# Designing a minibinder against ribonuclease VapC

The target is bacterial ribonuclease VapC.

Target sequence: MVLVDTSVWIDFFNSQENEKVSQLKEAISNNEDIAICGVILTEVLQGIKNKKEYELVKEIFESLSYLEMNKIIFTDAANIYRNLRKAGITIRKPVDCMIASVAMNYKIALIHNDKDFDPIEEKLNLIQY

Starting binder: QREERRERVERIKRRLRREYRRFVKRLLLVLAERSNGENSEEVLEELRAALKIVRRHIERLEEAVEALQ

Computed backbone of the complex, before any changes:
């Protein structure tokens, strides 16, 4: 099972070619278990302007593994943010800490293309794909 | 026995659900190849129609399997 961040989904739907998009394509082709969480679902869907594409992606995403975000995950996300700030690192988007918390609590790798995850991987136990 | 039949029915339904999920995931690869091209609306309509047909078939198969209990 692999959690795929919004940054990779955006590049994927925009037909961008990069290592992370290739990893996602291989995971799909190999029938790996692809996961999302509520934050990722919202961020991906809100960016789709075409109504027919929105409805289709929404429906396809219902077939993916959906990882619930509970109180523990939100509390751990706050701790991730606080730990990095204490080390002099400010995460620009609080949702990145939430996504990292999901991956860490479920003990799965995160596919991302966003530098904001780099200090989480370096200083904490976020698993890279 | 009745319990053994129920367990077999549920196993078959789970397999049908897994095959459906596999099909739907692979539609992502088609979307990635054809985004931003000409005729995108037609491709989107065709993919939505295909998805509805497959979903309906899976639901009908699940109903038929359930009826065999």
């Amino acid at each position: 099972m692999v959690l795929v961040d919004t940054s990779v989904w955006i590049d994927f739907f925009n037909s961008q070619e990069n290592e992370k998009v290739s990893q996602l394509k291989e995971a799909i082709s190999n029938n790996e278990d692809i996961a999302i969480c509520g934050v990722i679902l919202t961020e991906v869907l809100q960016g789709i302007k075409n109504k027919k594409e929105y409805e289709l992606v929404k429906e396809i995403f219902e077939s993916l593994s959906y990882l619930e975000m509970n109180k523990i995950i939100f509390t751990d996300a706050a701790n991730i943010y606080r730990n990095l700030r204490k080390a002099g690192i400010t995460i620009r988007k609080p949702v990145d800490c939430m996504i990292a918390s999901v991956a860490m609590n479920y003990k799965i790798a995160l596919i991302h293309n966003d530098k904001d995850f780099d200090p989480i991987e370096e200083k904490l136990n976020l698993i890279q794909y | 026995q009745r319990e053994e039949r129920r367990e077999r029915v549920e196993r078959i339904k789970r397999r049908l659900r897994r095959e459906y999920r596999r099909f739907v995931k692979r539609l992502l690869l088609v979307l990635a190849e054809r985004s931003n091209g000409e005729n995108s609306e037609e491709v989107l309509e065709e993919l939505r129609a295909a998805l509805k047909i497959v979903r309906r078939h899976i639901e009908r198969l699940e109903e038929a399997v359930e009826a065999l209990q």

All structures and binding outcomes here come from computation, and none has been measured.

## Trial 1: V24→Y and K25→R

In binder helix 1, V24 rests against target I60 and S63, while K25 touches target L64 and hydrogen-bonds to N31 and the E32 backbone. V24→Y with K25→R seems to diminish predicted affinity, so the starting design remains the running best. Y24 keeps only target S63 and R25 only L64, although binder R26 gains a hydrogen bond to target N31. Larger side chains may fit poorly here.

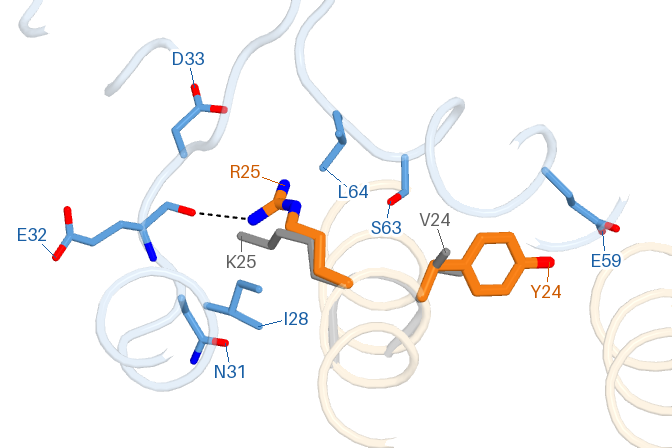
K25→R and V24→Y, with old side chains gray, new ones orange, and target residues including N31, S63 and L64 blue. Here and below, any dashes link polar atoms that lie close in one sampled model; a bond that most other predictions lack is treated as absent in the text.

## Trial 2: K25→A

K25→A removes the binder lysine that reaches target N31, E32 and L64. The variant is predicted to bind better and becomes the running best. A25 meets target I28, binder Y20 gains a hydrogen bond to target S63, and binder R21 reaches target L64. A small side chain probably lets the helix settle more snugly.

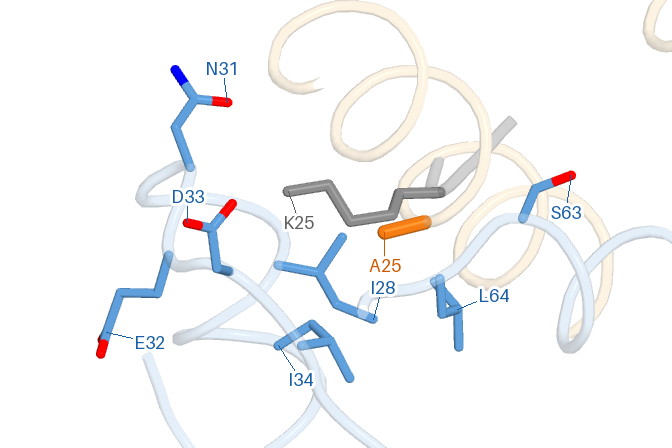
K25→A beside target I28, N31, E32 and L64.

## Trial 3: R18→H, Y20→A, L29→V and L51→F

Binder R18 grazes target D33, Y20 hydrogen-bonds to target S63, L29 touches target K25 and I28, and L51, in helix 2, meets target E59. In the model, this variant binds far less strongly than the running best and is dropped. No reliable binding arrangement emerges, so contacts cannot explain the loss.

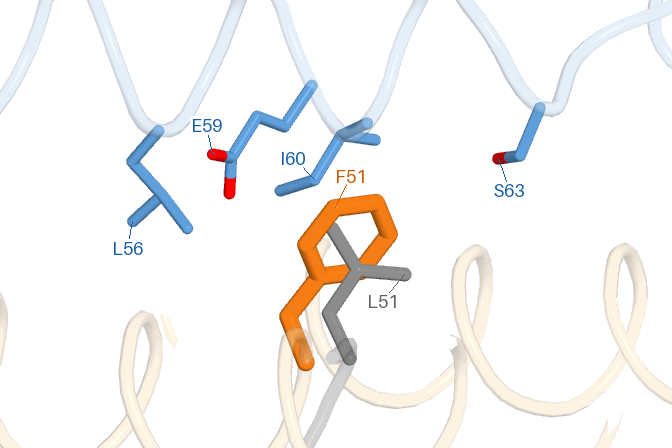
L51→F near target L56, E59, I60 and S63.

## Trial 4: R18→H, V24→A, L28→I and L29→H

Binder L28 sits among target W9, F12, F13, I28 and I60. Along the same helix, R18 skims target D33, V24 meets target I60 and S63, and L29 meets target K25 and I28. Placed in the running best, these mutations are predicted to be highly unfavorable, leaving no dependable pose. Disturbed hydrophobic packing is plausible, but no mutation is isolated.

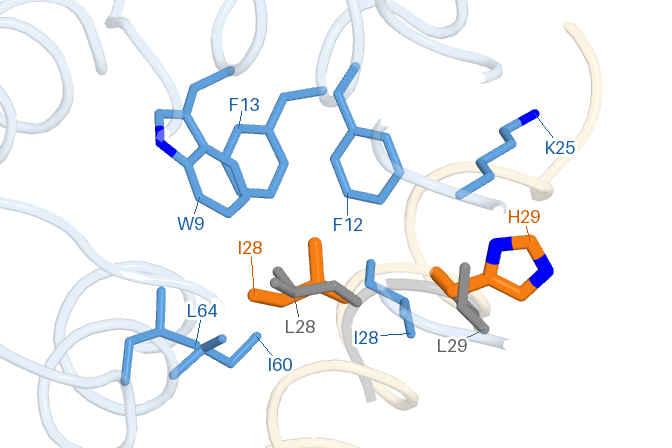
L28→I and L29→H amid target W9, F12, F13, K25 and I28.

## Trial 5: R21→Y, L28→M, E41→T and R48→K

Binder R21 contacts target L64 and S65, and L28 occupies the aromatic patch. Binder E41 and R48 form salt bridges with target K52 and E59, respectively. The mutations seem to diminish predicted affinity sharply. The binder cannot be placed with confidence, which leaves the cause unresolved.

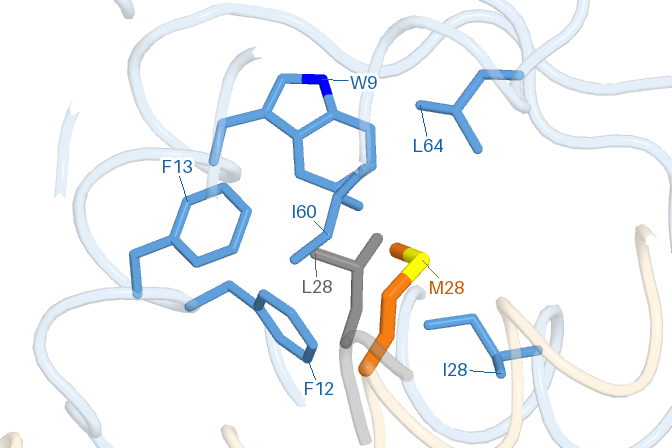
L28→M among target W9, F12, F13 and I60.

## Trial 6: A25→L, R26→E, E41→D and E45→L

Binder A25 touches target I28, R26 hydrogen-bonds to target S29 and N31, and E41 and E45 pair with target K52. The variant is predicted to bind worse. L25 shifts to target I34 and L64, and E26 loses the hydrogen bonds. D41 bonds to target N50, but neither it nor L45 forms a salt bridge with target K52. Added bulk and lost polar contacts may both contribute.

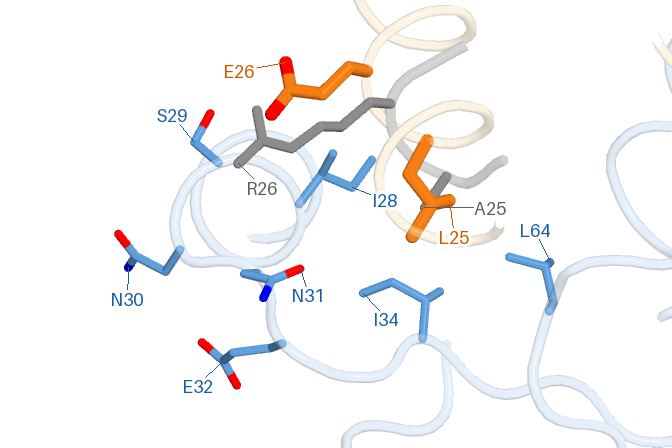
A25→L and R26→E near target I28, S29, N31, I34 and L64.

## Trial 7: Q1→H and R22→A

Binder Q1 has no lasting target contact, while R22 lies against target N31 and hydrogen-bonds to its backbone. The variant is expected to bind about as strongly as the running best and is not kept. H1 stays unengaged and A22 still touches target N31, suggesting that the hydrogen bond is dispensable.

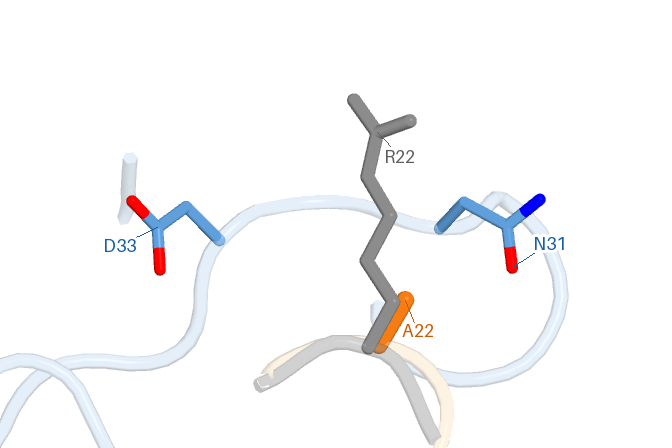
R22→A beside target N31 and D33.

## Trial 8: L44→E

L44, in binder helix 2, lies against target K52 and E53. In the running best, L44→E is predicted to be unfavorable to binding. E44 touches target L56 instead, binder E45 loses its salt bridge with target K52, and binder L47 leaves target L56. Leucine probably suits the nonpolar stems of these charged target residues, whereas glutamate may be repelled by E53.

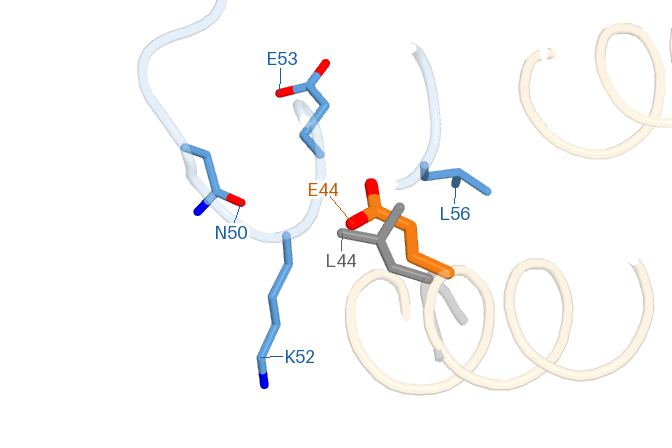
L44→E near target K52, E53 and L56.

## Trial 9: V24→G and S40→K

Binder V24 contacts target I60 and S63, while S40, in helix 2, has no stable partner. V24→G with S40→K seems to enhance predicted affinity, and both are carried forward. K40 forms a salt bridge with target E53, G24 only brushes target I60 and S63, and binder Y20 loses its hydrogen bond. The new charge pair may help, as may reduced bulk, but their effects are not separated.

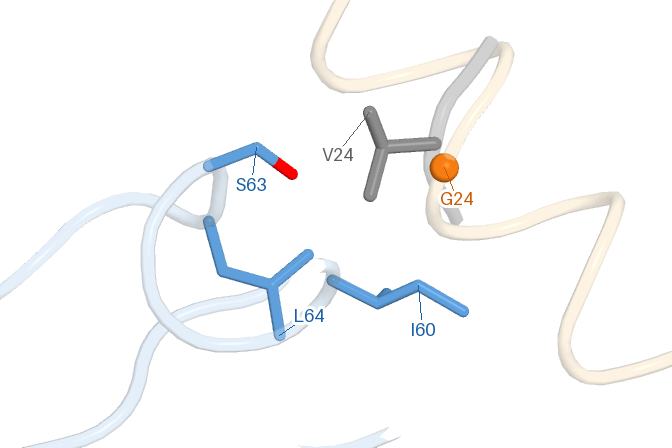
V24→G opposite target I60, S63 and L64.

## Trial 10: Y20→F, L31→I, R48→A and L51→F

Binder Y20 touches target S63, L31 target F13, R48 target E55, and L51 target E59 and I60. The variant is predicted to bind better and becomes the running best. F20 and F51 keep those partners, I31 spans target F13 and L56, and A48 skims L56. Binder L28 also reaches target F61, and A32 gains a backbone hydrogen bond to target S15. Together, the mutations may seat helix 1 better on the aromatic patch.

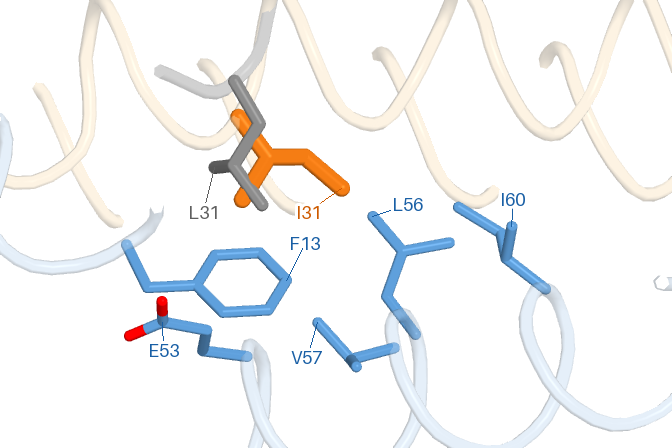
L31→I near target F13, L56 and I60.

## Trial 11: R22→L, L27→Y, L29→W and A48→F

Binder R22 meets target N31, and L29 meets target F12, K25 and I28. Binder L27 and A48 graze target I60 and L56, respectively. The modelled variant binds less strongly than the running best. L22 and W29 retain their partners, Y27 presses on target I60, and F48 covers target E55, L56 and E59. However, binder L28 loses target F12 and I31 loses target F13, so the added rings may disturb the central packing.

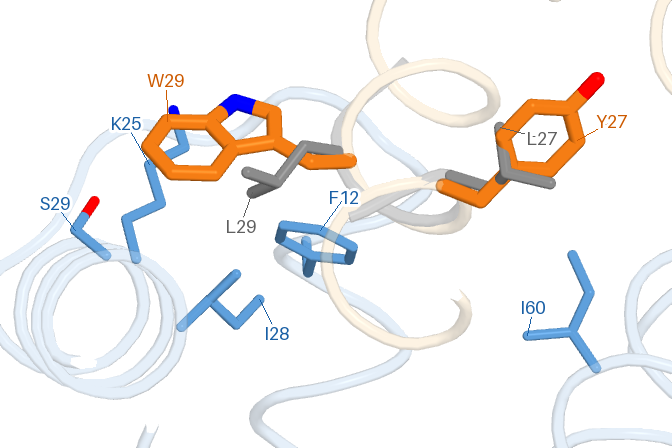
L29→W and L27→Y with target F12, K25, I28 and I60.

## Trial 12: E41→N and H57→A

Binder E41 hydrogen-bonds to target N50 and forms a salt bridge with target K52, while H57 makes no persistent contact. Introduced into the running best, the pair is computed to be unfavorable. N41 keeps the hydrogen bond and touches target K52 without a salt bridge, and A57 stays off the interface. These contacts alone cannot assign the loss.

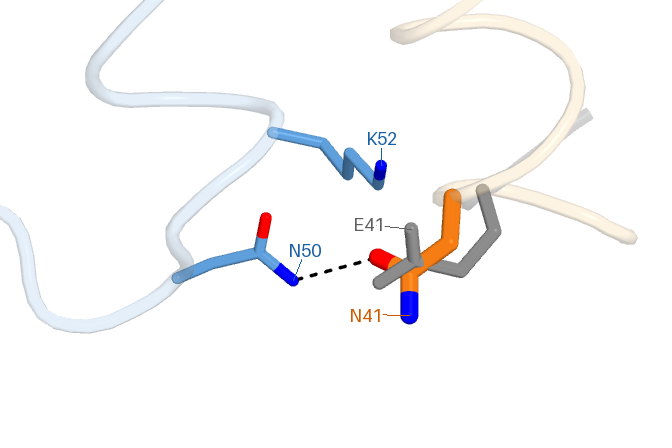
E41→N beside target N50 and K52.

## Trial 13: E41→N

Now only binder E41, the partner of target N50 and K52, changes. E41→N seems to leave predicted affinity intact and is not adopted. N41 again keeps the hydrogen bond and gives up the salt bridge, which therefore looks expendable. The previous loss probably involves H57→A, for reasons the contacts do not reveal.

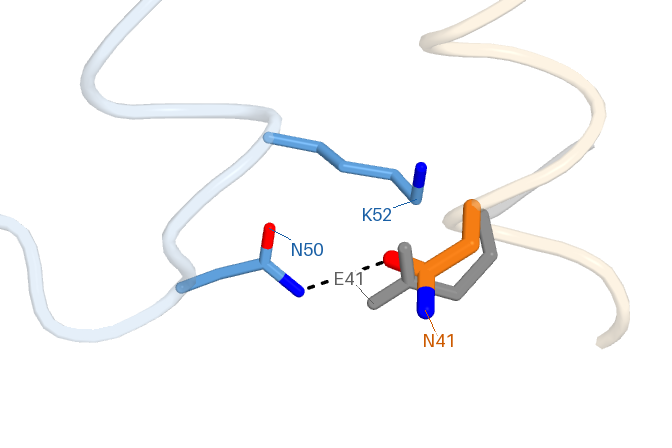
E41→N with target N50 and K52.

## Trial 14: L28→I and L29→F

Binder L28 nestles among target W9, F12, F13, I60 and F61, and L29 touches target F12, K25 and I28. The variant is predicted to bind far worse. Both replacements keep their partners, but binder R26, I31 and A32 lose contacts with target S29, F13 and S15, respectively. Isoleucine's earlier branch or phenylalanine's bulk may shift the helix, suggesting that shape matters alongside hydrophobicity.

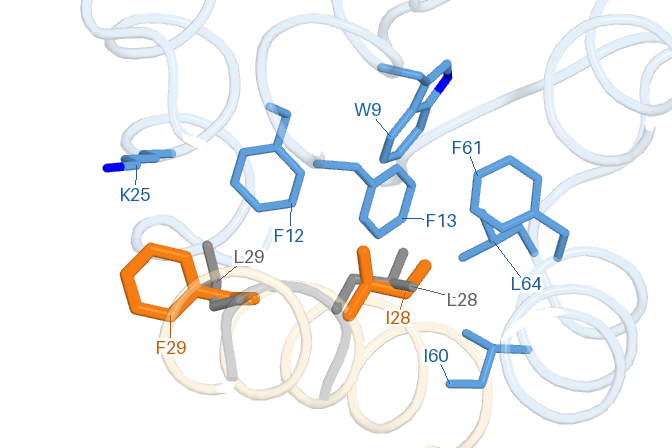
L28→I and L29→F amid target W9, F12, F13, K25 and F61.

## Trial 15: R22→A and E41→N

Binder R22 rests on target N31, and E41 engages target N50 and K52. The variant is predicted to bind about as strongly as the running best, which stays unchanged. A22 only skims target N31, while N41 retains both partners without the salt bridge. Neither charge appears essential.

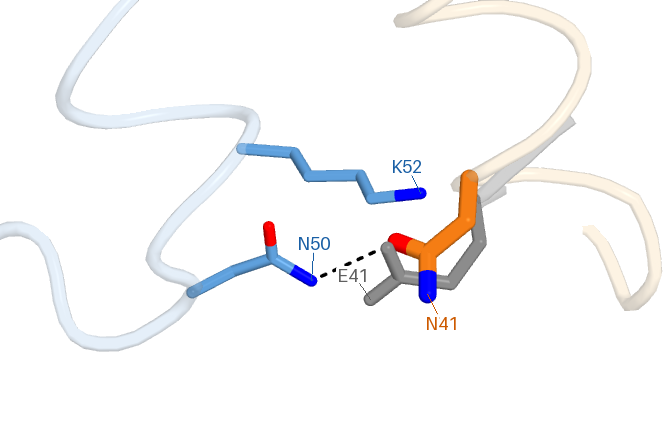
E41→N next to target N50 and K52.

## Trial 16: A32→G, S35→D, K40→E and F51→M

Binder A32 touches target F12 and bonds to S15, while loop residue S35 grazes target F13 and S15. Binder K40 pairs with target E53, and F51 meets target E59 and I60. In the running best, these mutations are modelled as highly unfavorable. M51 keeps its partners, but G32 loses the backbone hydrogen bond, and D35 and E40 hold no stable contacts. Glycine may loosen the helix, and E40 may repel target E53.

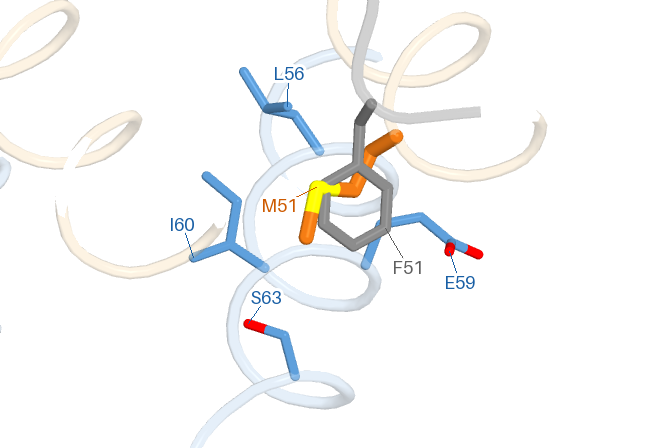
F51→M near target E59 and I60.

## Trial 17: L28→S and F51→N

Binder L28 fills the patch around target W9, F12 and F13, and F51 covers target E59 and I60. L28→S with F51→N seems to diminish predicted affinity greatly. No trustworthy pose remains. These smaller, polar side chains probably cannot bury the target's hydrophobic surface, though their separate costs are unknown.

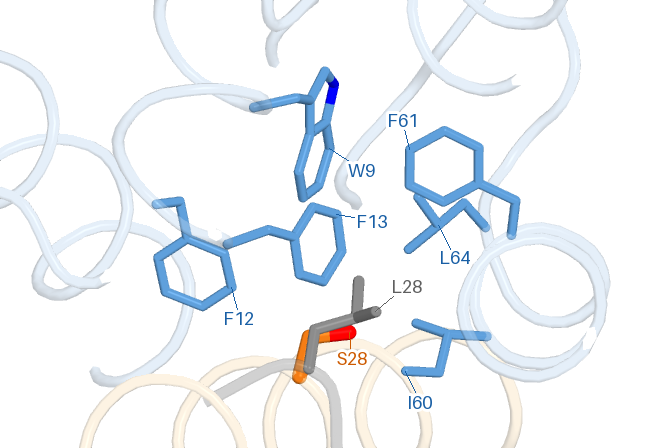
L28→S among target W9, F12, F13, I60 and F61.

## Trial 18: R21→D, R22→E, R26→Q and E45→R

Binder R21 forms a salt bridge with target D33 and contacts S63, L64 and S65. Binder R22 touches target N31, R26 bonds to target S29 and N31, and E45 pairs with target K52. The variant is predicted to bind far worse. It adopts a different pose, with D21 on target N31, E22 scarcely reaching it, Q26 disengaged and R45 on target L56. Repulsion from target D33 and K52 may drive the shift.

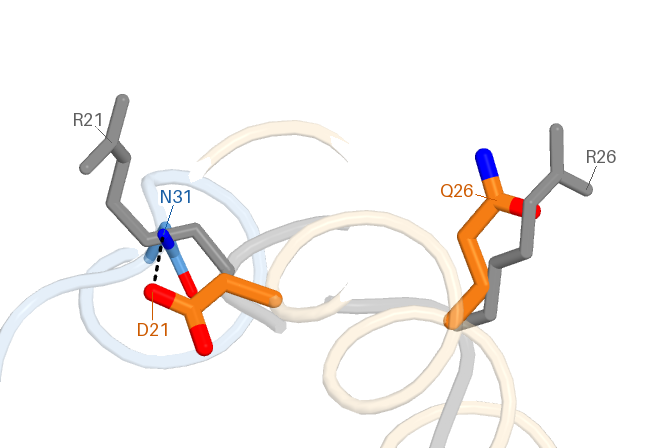
R21→D and R26→Q near target N31, with the old binder overlaid on the new pose.

## Trial 19: R21→K, R22→L, L29→V and K40→Q

Binder R21 and K40 form salt bridges with target D33 and E53, respectively. Binder R22 meets target N31, and L29 meets target F12, K25 and I28. The variant is expected to bind about as strongly as the running best and is not kept. Both salt bridges disappear, but K21 hydrogen-bonds to target S65, L22 retains target N31, and V29 retains target F12 and I28. New contacts, including a bond from binder R18 to the target N31 backbone, may compensate.

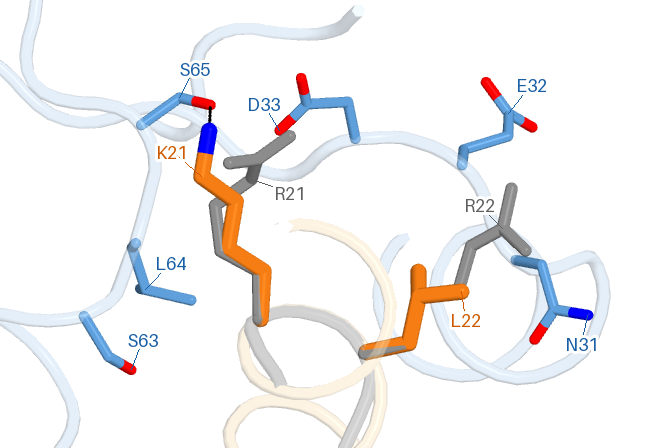
R21→K and R22→L near target N31, D33 and S65.

## The overall best design

The design from trial 10 is the best and is predicted to bind far better than the start. It carries Y20→F, V24→G, K25→A, L31→I, S40→K, R48→A and L51→F.

Final binder: QREERRERVERIKRRLRREFRRFGARLLLVIAERSNGENKEEVLEELAAAFKIVRRHIERLEEAVEALQ

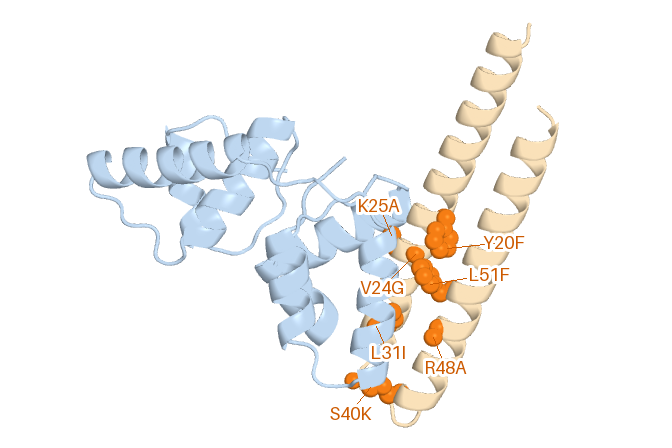
The final complex, with the target pale blue, the binder pale orange, and side chains that differ from the start as orange spheres.

## What this target wants from a binder

The predictions favor a closely fitted hydrophobic center on binder helix 1. L28 occupies the patch formed by target W9, F12, F13, I60 and F61, supported by binder L29, I31 and A32. Every variant replacing L28 fares far worse, although each also carries other mutations. Alanine is favored at binder position 25, and glycine works at 24 alongside K40. At 29, valine is tolerated in one combination, while rings appear only in weaker designs.

On helix 2, the predictions favor nonpolar side chains at 44, against target K52 and E53, and at 51, against target E59 and I60. Around the edge, binder R21, K40, E45 and R55 complement target D33, E53, K52 and E59, respectively, and binder R26 hydrogen-bonds to target S29 and N31. Some salt bridges are expendable, and binder positions 22 and 41 accept neutral residues.

The predictions argue against bulk at binder positions 24 and 25, an acid at 44, several added rings around the center, and reversed charges along the edge.